Substitutions in a nanobody against a plant glutaredoxin domain

The target was a glutaredoxin domain-containing protein from flowering plants (Mesangiospermae), or possibly one domain of it: MAVQGGGGASDVLAAAYERVKWLAGSNAVVIFSMTGCCMCHVVKSLLFGLGVGPTIVELDQCEFGPEMRSVLHRLAGGRHHQAVPVVFVGGKFLGGIESVMACHINGTLIPLLKEAGALWL

The binder was a nanobody, which started with this sequence: EVQLVESGGGLVQPGRSLTLSCAASGFTNRIFAMTWYRQAPGKQRELVAFIAGDLTSYADSVKGRFTISRDNAKNSIYLQMNSLRPEDTALYYCAADEDDGGGRFSGLDYWGQGTQVTVSS

Structure prediction before any mutation:
Amino acid sequence: MAVQGGGGASDVLAAAYERVKWLAGSNAVVIFSMTGCCMCHVVKSLLFGLGVGPTIVELDQCEFGPEMRSVLHRLAGGRHHQAVPVVFVGGKFLGGIESVMACHINGTLIPLLKEAGALWL
Amino acid sequence: EVQLVESGGGLVQPGRSLTLSCAASGFTNRIFAMTWYRQAPGKQRELVAFIAGDLTSYADSVKGRFTISRDNAKNSIYLQMNSLRPEDTALYYCAADEDDGGGRFSGLDYWGQGTQVTVSS
């Protein structure tokens, strides 16, 4: 994914950015998650219940996981919230549990999933 | 039409400074991230500096000497290069990722044509 770099901590951050970008753009729905995270399980269960099979990225199990968390934190505006879950739909940053639930409750989640090709109907 | 235009290169003596600029135009949305690369004759392209929001990173070979900054009003980034060395001689060019208005990575990288920096004693 990262094409090149000199092999230092600064190269790792740029590589993590490119990895997040690729994952978000290459999948209809991606959940950035940590194993054992209860809120991540809630989001996974919601999407499964809607008939969506998201791509799940367990940050505690991947190369550049901590750096990817830093990138994701910046996309969320640098606020305090748990670092996970973070959900992208159709390459678009949707947010964490609060944002996903808000979109579900206000009726915008299903249209977003349809636009992304994650739902047929 | 999207354009990235680099400027500020030139011939300088070792130990001196240059400021490169990269002006972006034709984007319909804000620029999410920008990167400076360099390529010396016969060598692979290498990342020099990266900026996304207030996240920055640098190649180890330039850390402490180079500083990336951005002017959001002009959709421009700058590379301040201090304490230049002969090994910094290269074609320097910038690349940009567009935010499609919703935090979606567009999947298109835009590249400039470059500005030459030559450091010789």

The site lay mainly on two helical stretches of the target, Ser10 to Ala24 and Ser70 to Leu75, along with nearby loops and the strand residues Phe88, Lys92 and Phe93. Every structure and outcome here was computed, and no affinity was measured. Residues are numbered sequentially along each chain, without an antibody numbering scheme.

Each trial was made from, and compared with, the best design so far, which we will call the working design. At first this was the starting nanobody, which could not be placed reliably on the target.

1. When we introduced leucine in place of Phe32, in the binder's CDR1, what we saw was looser predicted binding. Leucine kept the position hydrophobic but gave up the aromatic ring. Neither version had a dependable placement, so contacts could not explain the result.

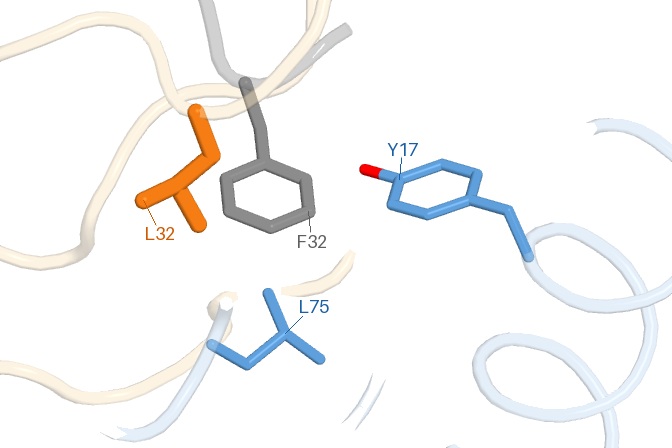
Leucine in place of binder Phe32, with the old side chain gray, the new one orange, and target Tyr17 and Leu75 blue. Only one of the repeated predictions is pictured each time, with dashes for its possible hydrogen bonds; only those that persist from model to model count as bonds in the text.

2. With asparagine in place of Asp54, in CDR2, the modelled binder appeared to bind less tightly. The substitution removed a negative charge while keeping nearly the same shape. That suggested the charge mattered, although both complexes were too uncertain to show a partner for it.

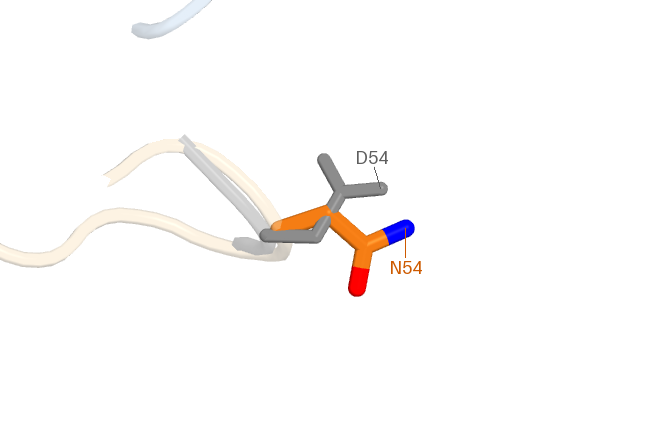
Asparagine in place of binder Asp54 in an overlay of the two designs, with no target residue near enough to draw.

3. Under the variant with glutamine in place of Asp97 and valine in place of Phe105, both in the binder's CDR3, interaction with the target was predicted to be disfavoured. A charge and a large ring went together, and with no trustworthy structure neither could be singled out. The starting sequence remained the working design.

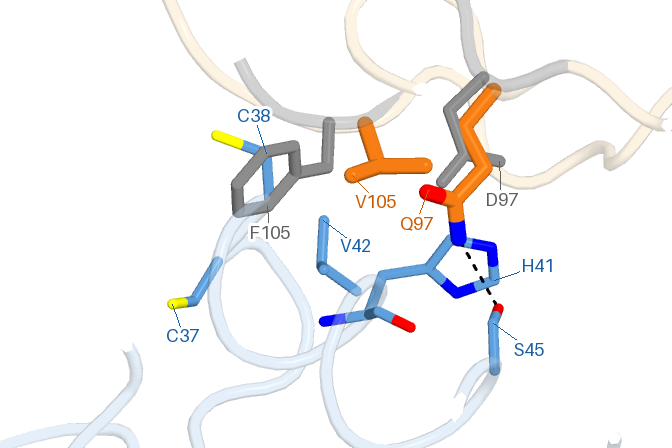
Glutamine in place of binder Asp97 and valine in place of Phe105, overlaid beside target Cys37, Cys38, His41, Val42 and Ser45.

4. When we put aspartate in place of Gly53, in the binder's CDR2, we saw far tighter predicted binding. The nanobody now took up a well-defined position, with Asp53 resting against target Arg74. An acidic side chain plausibly suited that positive neighbour, and replacing a flexible glycine may also have steadied the loop. This variant became the working design.

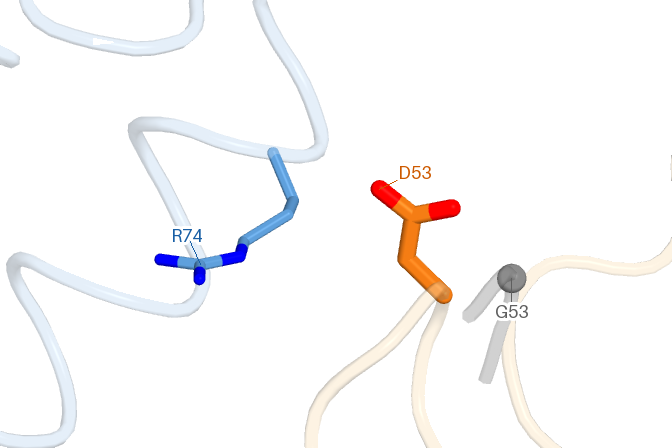
Aspartate in place of binder Gly53, with target Arg74.

5. With glutamate in place of Asp97, in CDR3, the binder was predicted to hold the target far less tightly. Asp97 had lain against target Tyr17 and Lys21, forming a hydrogen bond with the first and a salt bridge with the second, despite the like charge of target Glu18 nearby. Glutamate kept the charge, yet the complex lost its definition. Its extra methylene probably carried the carboxylate out of position.

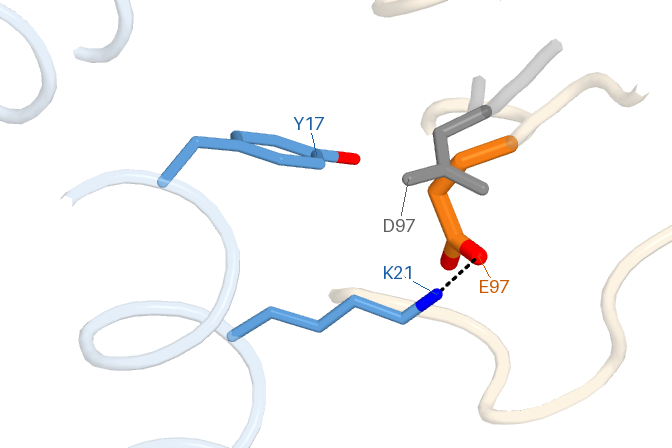
Glutamate in place of binder Asp97, with target Tyr17 and Lys21.

6. Under the variant with leucine in place of Thr56 in CDR2 and serine in place of Phe105 in CDR3, the computed interaction was strongly disfavoured. Binder Thr56 had only grazed target Leu13, whereas Phe105 had nestled among target Tyr17, Val20, Lys21, Ala24, Leu75 and Phe88. The variant had no reliable placement. Losing the ring seemed the likelier cause, but the substitutions were not tested separately.

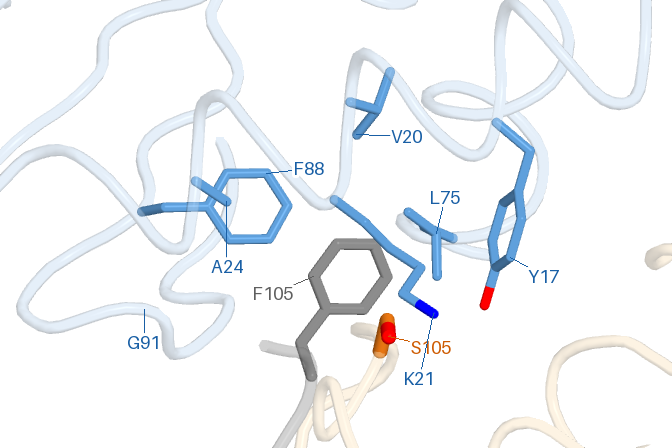
Serine in place of binder Phe105, overlaid among target Tyr17, Val20, Lys21, Ala24, Leu75 and Phe88.

7. When we introduced leucine in place of Phe32, this time in the binder carrying Asp53, predicted binding was far looser. The phenylalanine had spanned both target helices, touching Tyr17 on one and Val71, Arg74 and Leu75 on the other. With leucine, no clear binding position emerged, perhaps because a smaller, branched side chain could not fill the space of a flat ring.

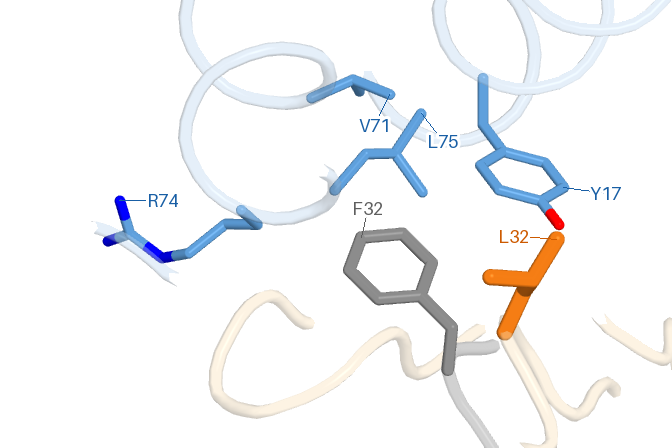
Leucine in place of binder Phe32, with target Tyr17, Val71, Arg74 and Leu75.

8. With leucine in place of Phe50, in CDR2, the modelled binder appeared to bind much less tightly. Phe50 had covered target Leu13, Ala14 and Tyr17, a largely nonpolar patch on one face of a helix. The leucine variant could not be positioned with confidence, which suggested that this patch needed the breadth of the ring as well as its hydrophobicity.

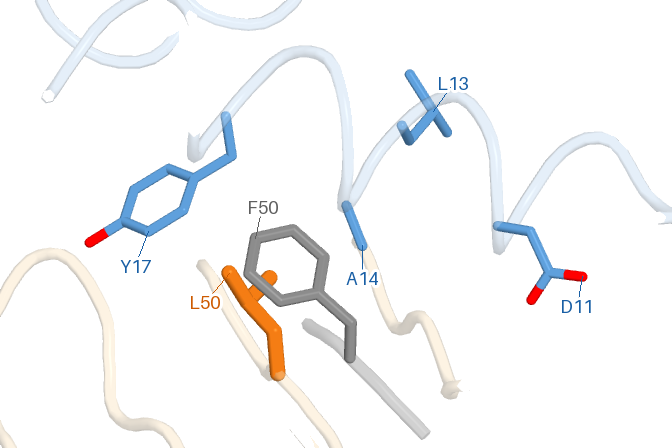
Leucine in place of binder Phe50, with target Asp11, Leu13, Ala14 and Tyr17.

9. Under the variant with leucine in place of Asp54, in the binder's CDR2, interaction was predicted to be heavily disfavoured. Asp54 had formed a salt bridge with target Arg74, which leucine could not make, and the placement became uncertain. Taken with the earlier asparagine result, this pointed to a need for negative charge here.

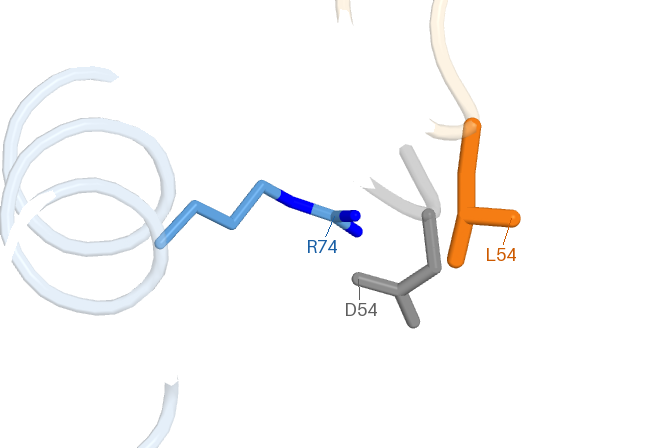
Leucine in place of binder Asp54, with target Arg74.

10. When we put tyrosine in place of Ser57, also in the binder's CDR2, we saw far looser computed binding. The serine had made a hydrogen bond to target Asp11 and sat against target Leu13. Tyrosine also offered a hydroxyl, but at the end of a bulky ring that may not have fitted. No dependable structure was available to check this.

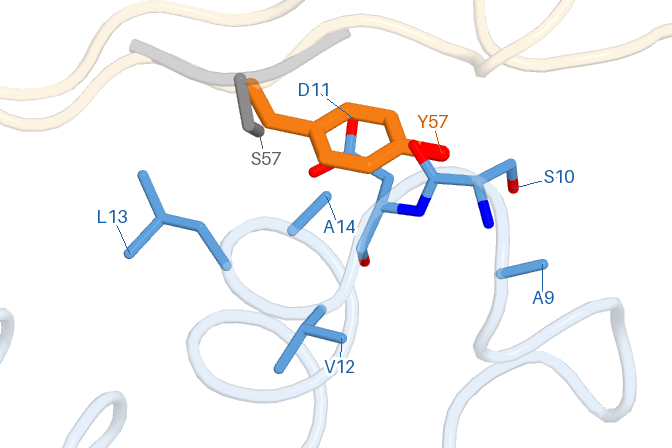
Tyrosine in place of binder Ser57, overlaid beside target residues Ala9 through Ala14.

11. With valine in place of Ala33, in CDR1, the binder was predicted to bind about as tightly as before. Both side chains leaned on target Tyr17, so the extra methyl groups seemed to be accommodated without adding anything useful. The working design kept alanine, and still differed from the start only by Asp53.

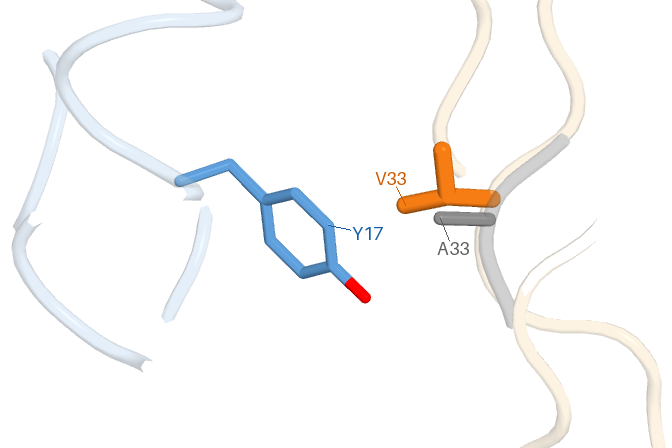
Valine in place of binder Ala33, with target Tyr17.

12. Under the variant with valine in place of Asp99 and threonine in place of Asp109, both in the binder's CDR3, the predicted interaction was favoured. Position 99 had no lasting contact with the target before or after, while position 109 traded a salt bridge with target Lys21 for a glancing touch. Elsewhere, binder Arg30 gained hydrogen bonds to the backbone of target Arg74 and Leu75, and binder Arg104 reached target Gly91. Packing was lost between binder Asp97 and target Lys21, and between binder Phe105 and target Val20. Shedding charge may have let this acidic loop settle differently, though neither substitution could be credited alone. Both were carried forward.

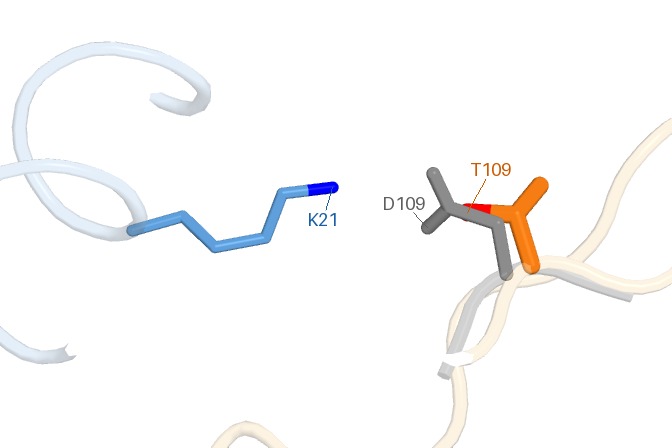
Threonine in place of binder Asp109, with target Lys21.

13. When we introduced serine in place of Arg104, in the binder's CDR3, what we saw was tighter predicted binding. Arginine had lain against target Gly91 and Lys92; serine stayed against Lys92 and formed a hydrogen bond to the backbone of target Phe93. The backbone of binder Gly102 also gained a hydrogen bond to target Arg79, and binder Phe105 regained target Val20. A small, neutral residue probably suited these positively charged surroundings better. Ser104 joined the working design.

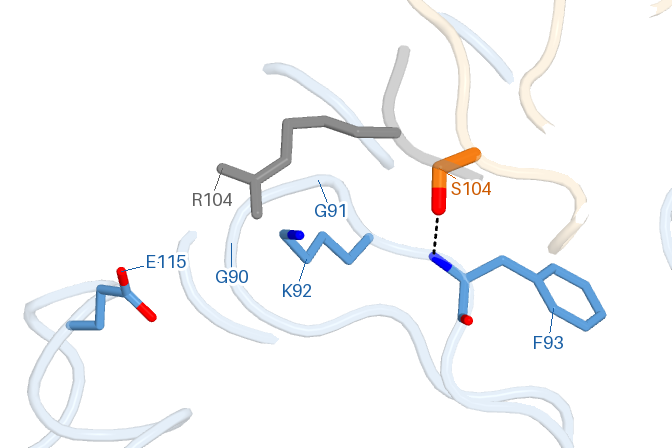
Serine in place of binder Arg104, with target Gly90, Gly91, Lys92, Phe93 and Glu115.

14. With serine in place of Ala33, in CDR1, the modelled binder appeared to bind roughly as tightly. Serine kept the contact with target Tyr17 and added a hydrogen bond to it. However, binder Asp60 lost a hydrogen bond to target Ser10, and binder Phe105 drew away from target Ala24 and Phe88. Gains and losses may have cancelled, and alanine stayed.

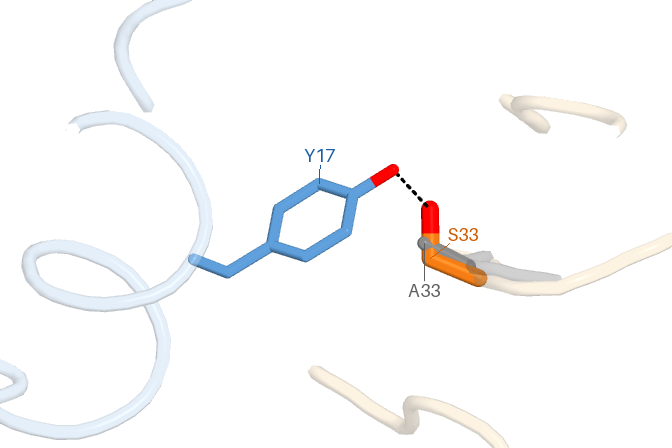
Serine in place of binder Ala33, with target Tyr17.

15. Under the variant with tyrosine in place of binder Ser57, now in the updated working design, interaction was predicted to be strongly disfavoured. Serine had touched target Leu13. Tyrosine instead lay across target Ser10, Asp11 and Ala14, with a hydrogen bond to Asp11, while binder Phe105 lost contact with target Phe88. The ring may have won its new contacts by disturbing how the rest of the nanobody sat, and it was not kept.

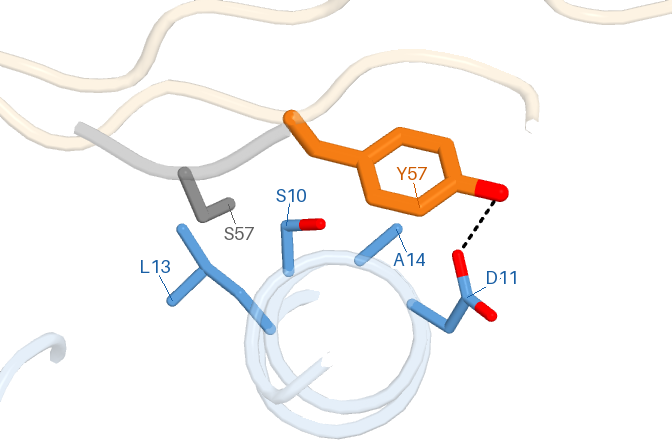
Tyrosine in place of binder Ser57, with target Ser10, Asp11, Leu13 and Ala14.

16. When we put threonine in place of Ala33, in the binder's CDR1, predicted binding held about steady. Threonine met target Tyr17 as alanine had. Contacts lapsed between binder Leu55 and target Val71, and between binder Ser104 and target Lys92, at no evident cost. The working design was unchanged.

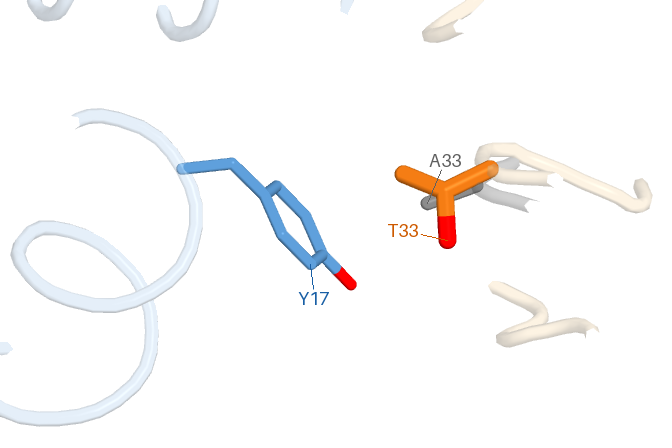
Threonine in place of binder Ala33, with target Tyr17.

17. With glutamine in place of Phe32, in CDR1, the binder was computed to bind less tightly. Glutamine still reached target Tyr17 and Leu75 but no longer Val71 or Arg74, and the hydrogen bond from binder Gly102 to target Arg79 disappeared. A flexible, polar amide was presumably a poor match for this mostly nonpolar surface, and phenylalanine was retained.

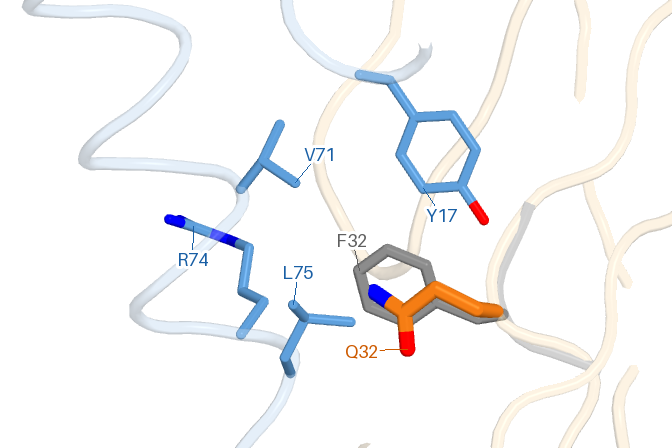
Glutamine in place of binder Phe32, with target Tyr17, Val71, Arg74 and Leu75.

18. Under the variant with valine in place of binder Phe32, the predicted interaction was disfavoured. Of the ring's partners on the target, valine kept only Tyr17. Binder Thr109 gained a hydrogen bond to target Lys21, but binder Leu55 parted from target Val71, and binder Asp60 lost a hydrogen bond to target Ser10. Valine seemed too short to span the helices, and it was set aside.

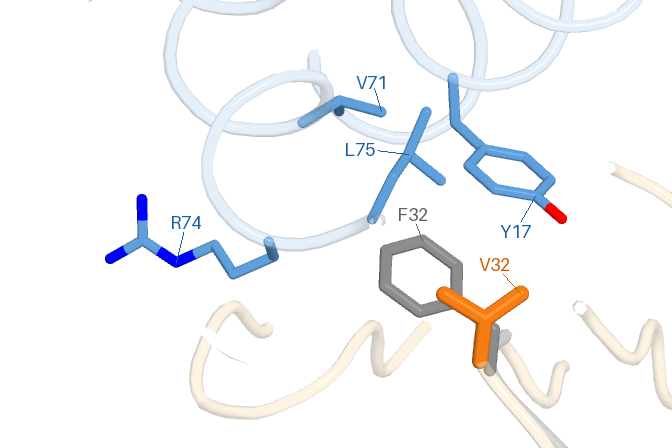
Valine in place of binder Phe32, with target Tyr17, Val71, Arg74 and Leu75.

The best design overall was the one from trial 13: EVQLVESGGGLVQPGRSLTLSCAASGFTNRIFAMTWYRQAPGKQRELVAFIADDLTSYADSVKGRFTISRDNAKNSIYLQMNSLRPEDTALYYCAADEVDGGGSFSGLTYWGQGTQVTVSS

It carried aspartate in place of Gly53, valine in place of Asp99, serine in place of Arg104 and threonine in place of Asp109. Its interface was modelled with confidence, and its predicted binding was far better than that of the start.

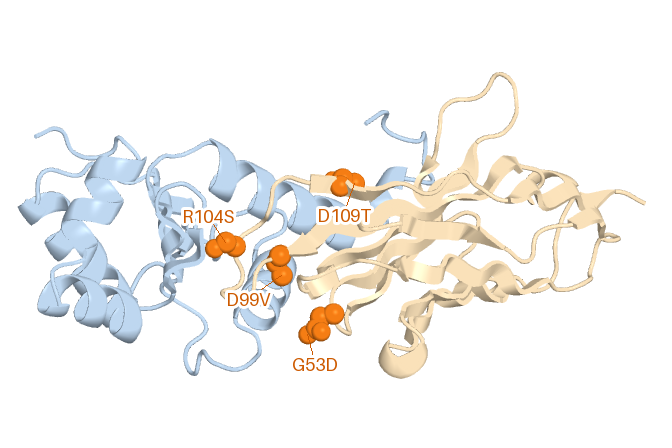
The whole final complex, with the target pale blue, the binder pale orange and the side chains that differ from the start as orange spheres.

So what did this target want from a binder? The predictions favoured aromatic rings around target Tyr17, supplied by binder Phe32, Phe50 and probably Phe105, although that residue was only ever changed alongside another. They favoured aspartates at binder positions 53 and 54, facing target Arg74, and at position 97, meeting target Tyr17 and Lys21. Elsewhere in the binder they preferred a small polar residue at 104, serine over tyrosine at 57, and neutral residues at 99 and 109, judged as a pair. Position 33 accepted alanine, valine, serine and threonine about equally. The choices to avoid in the binder, on these predictions, were smaller side chains in place of the rings, glycine at 53, loss of charge at 54, a longer acid at 97, a bulky ring at 57 and arginine at 104.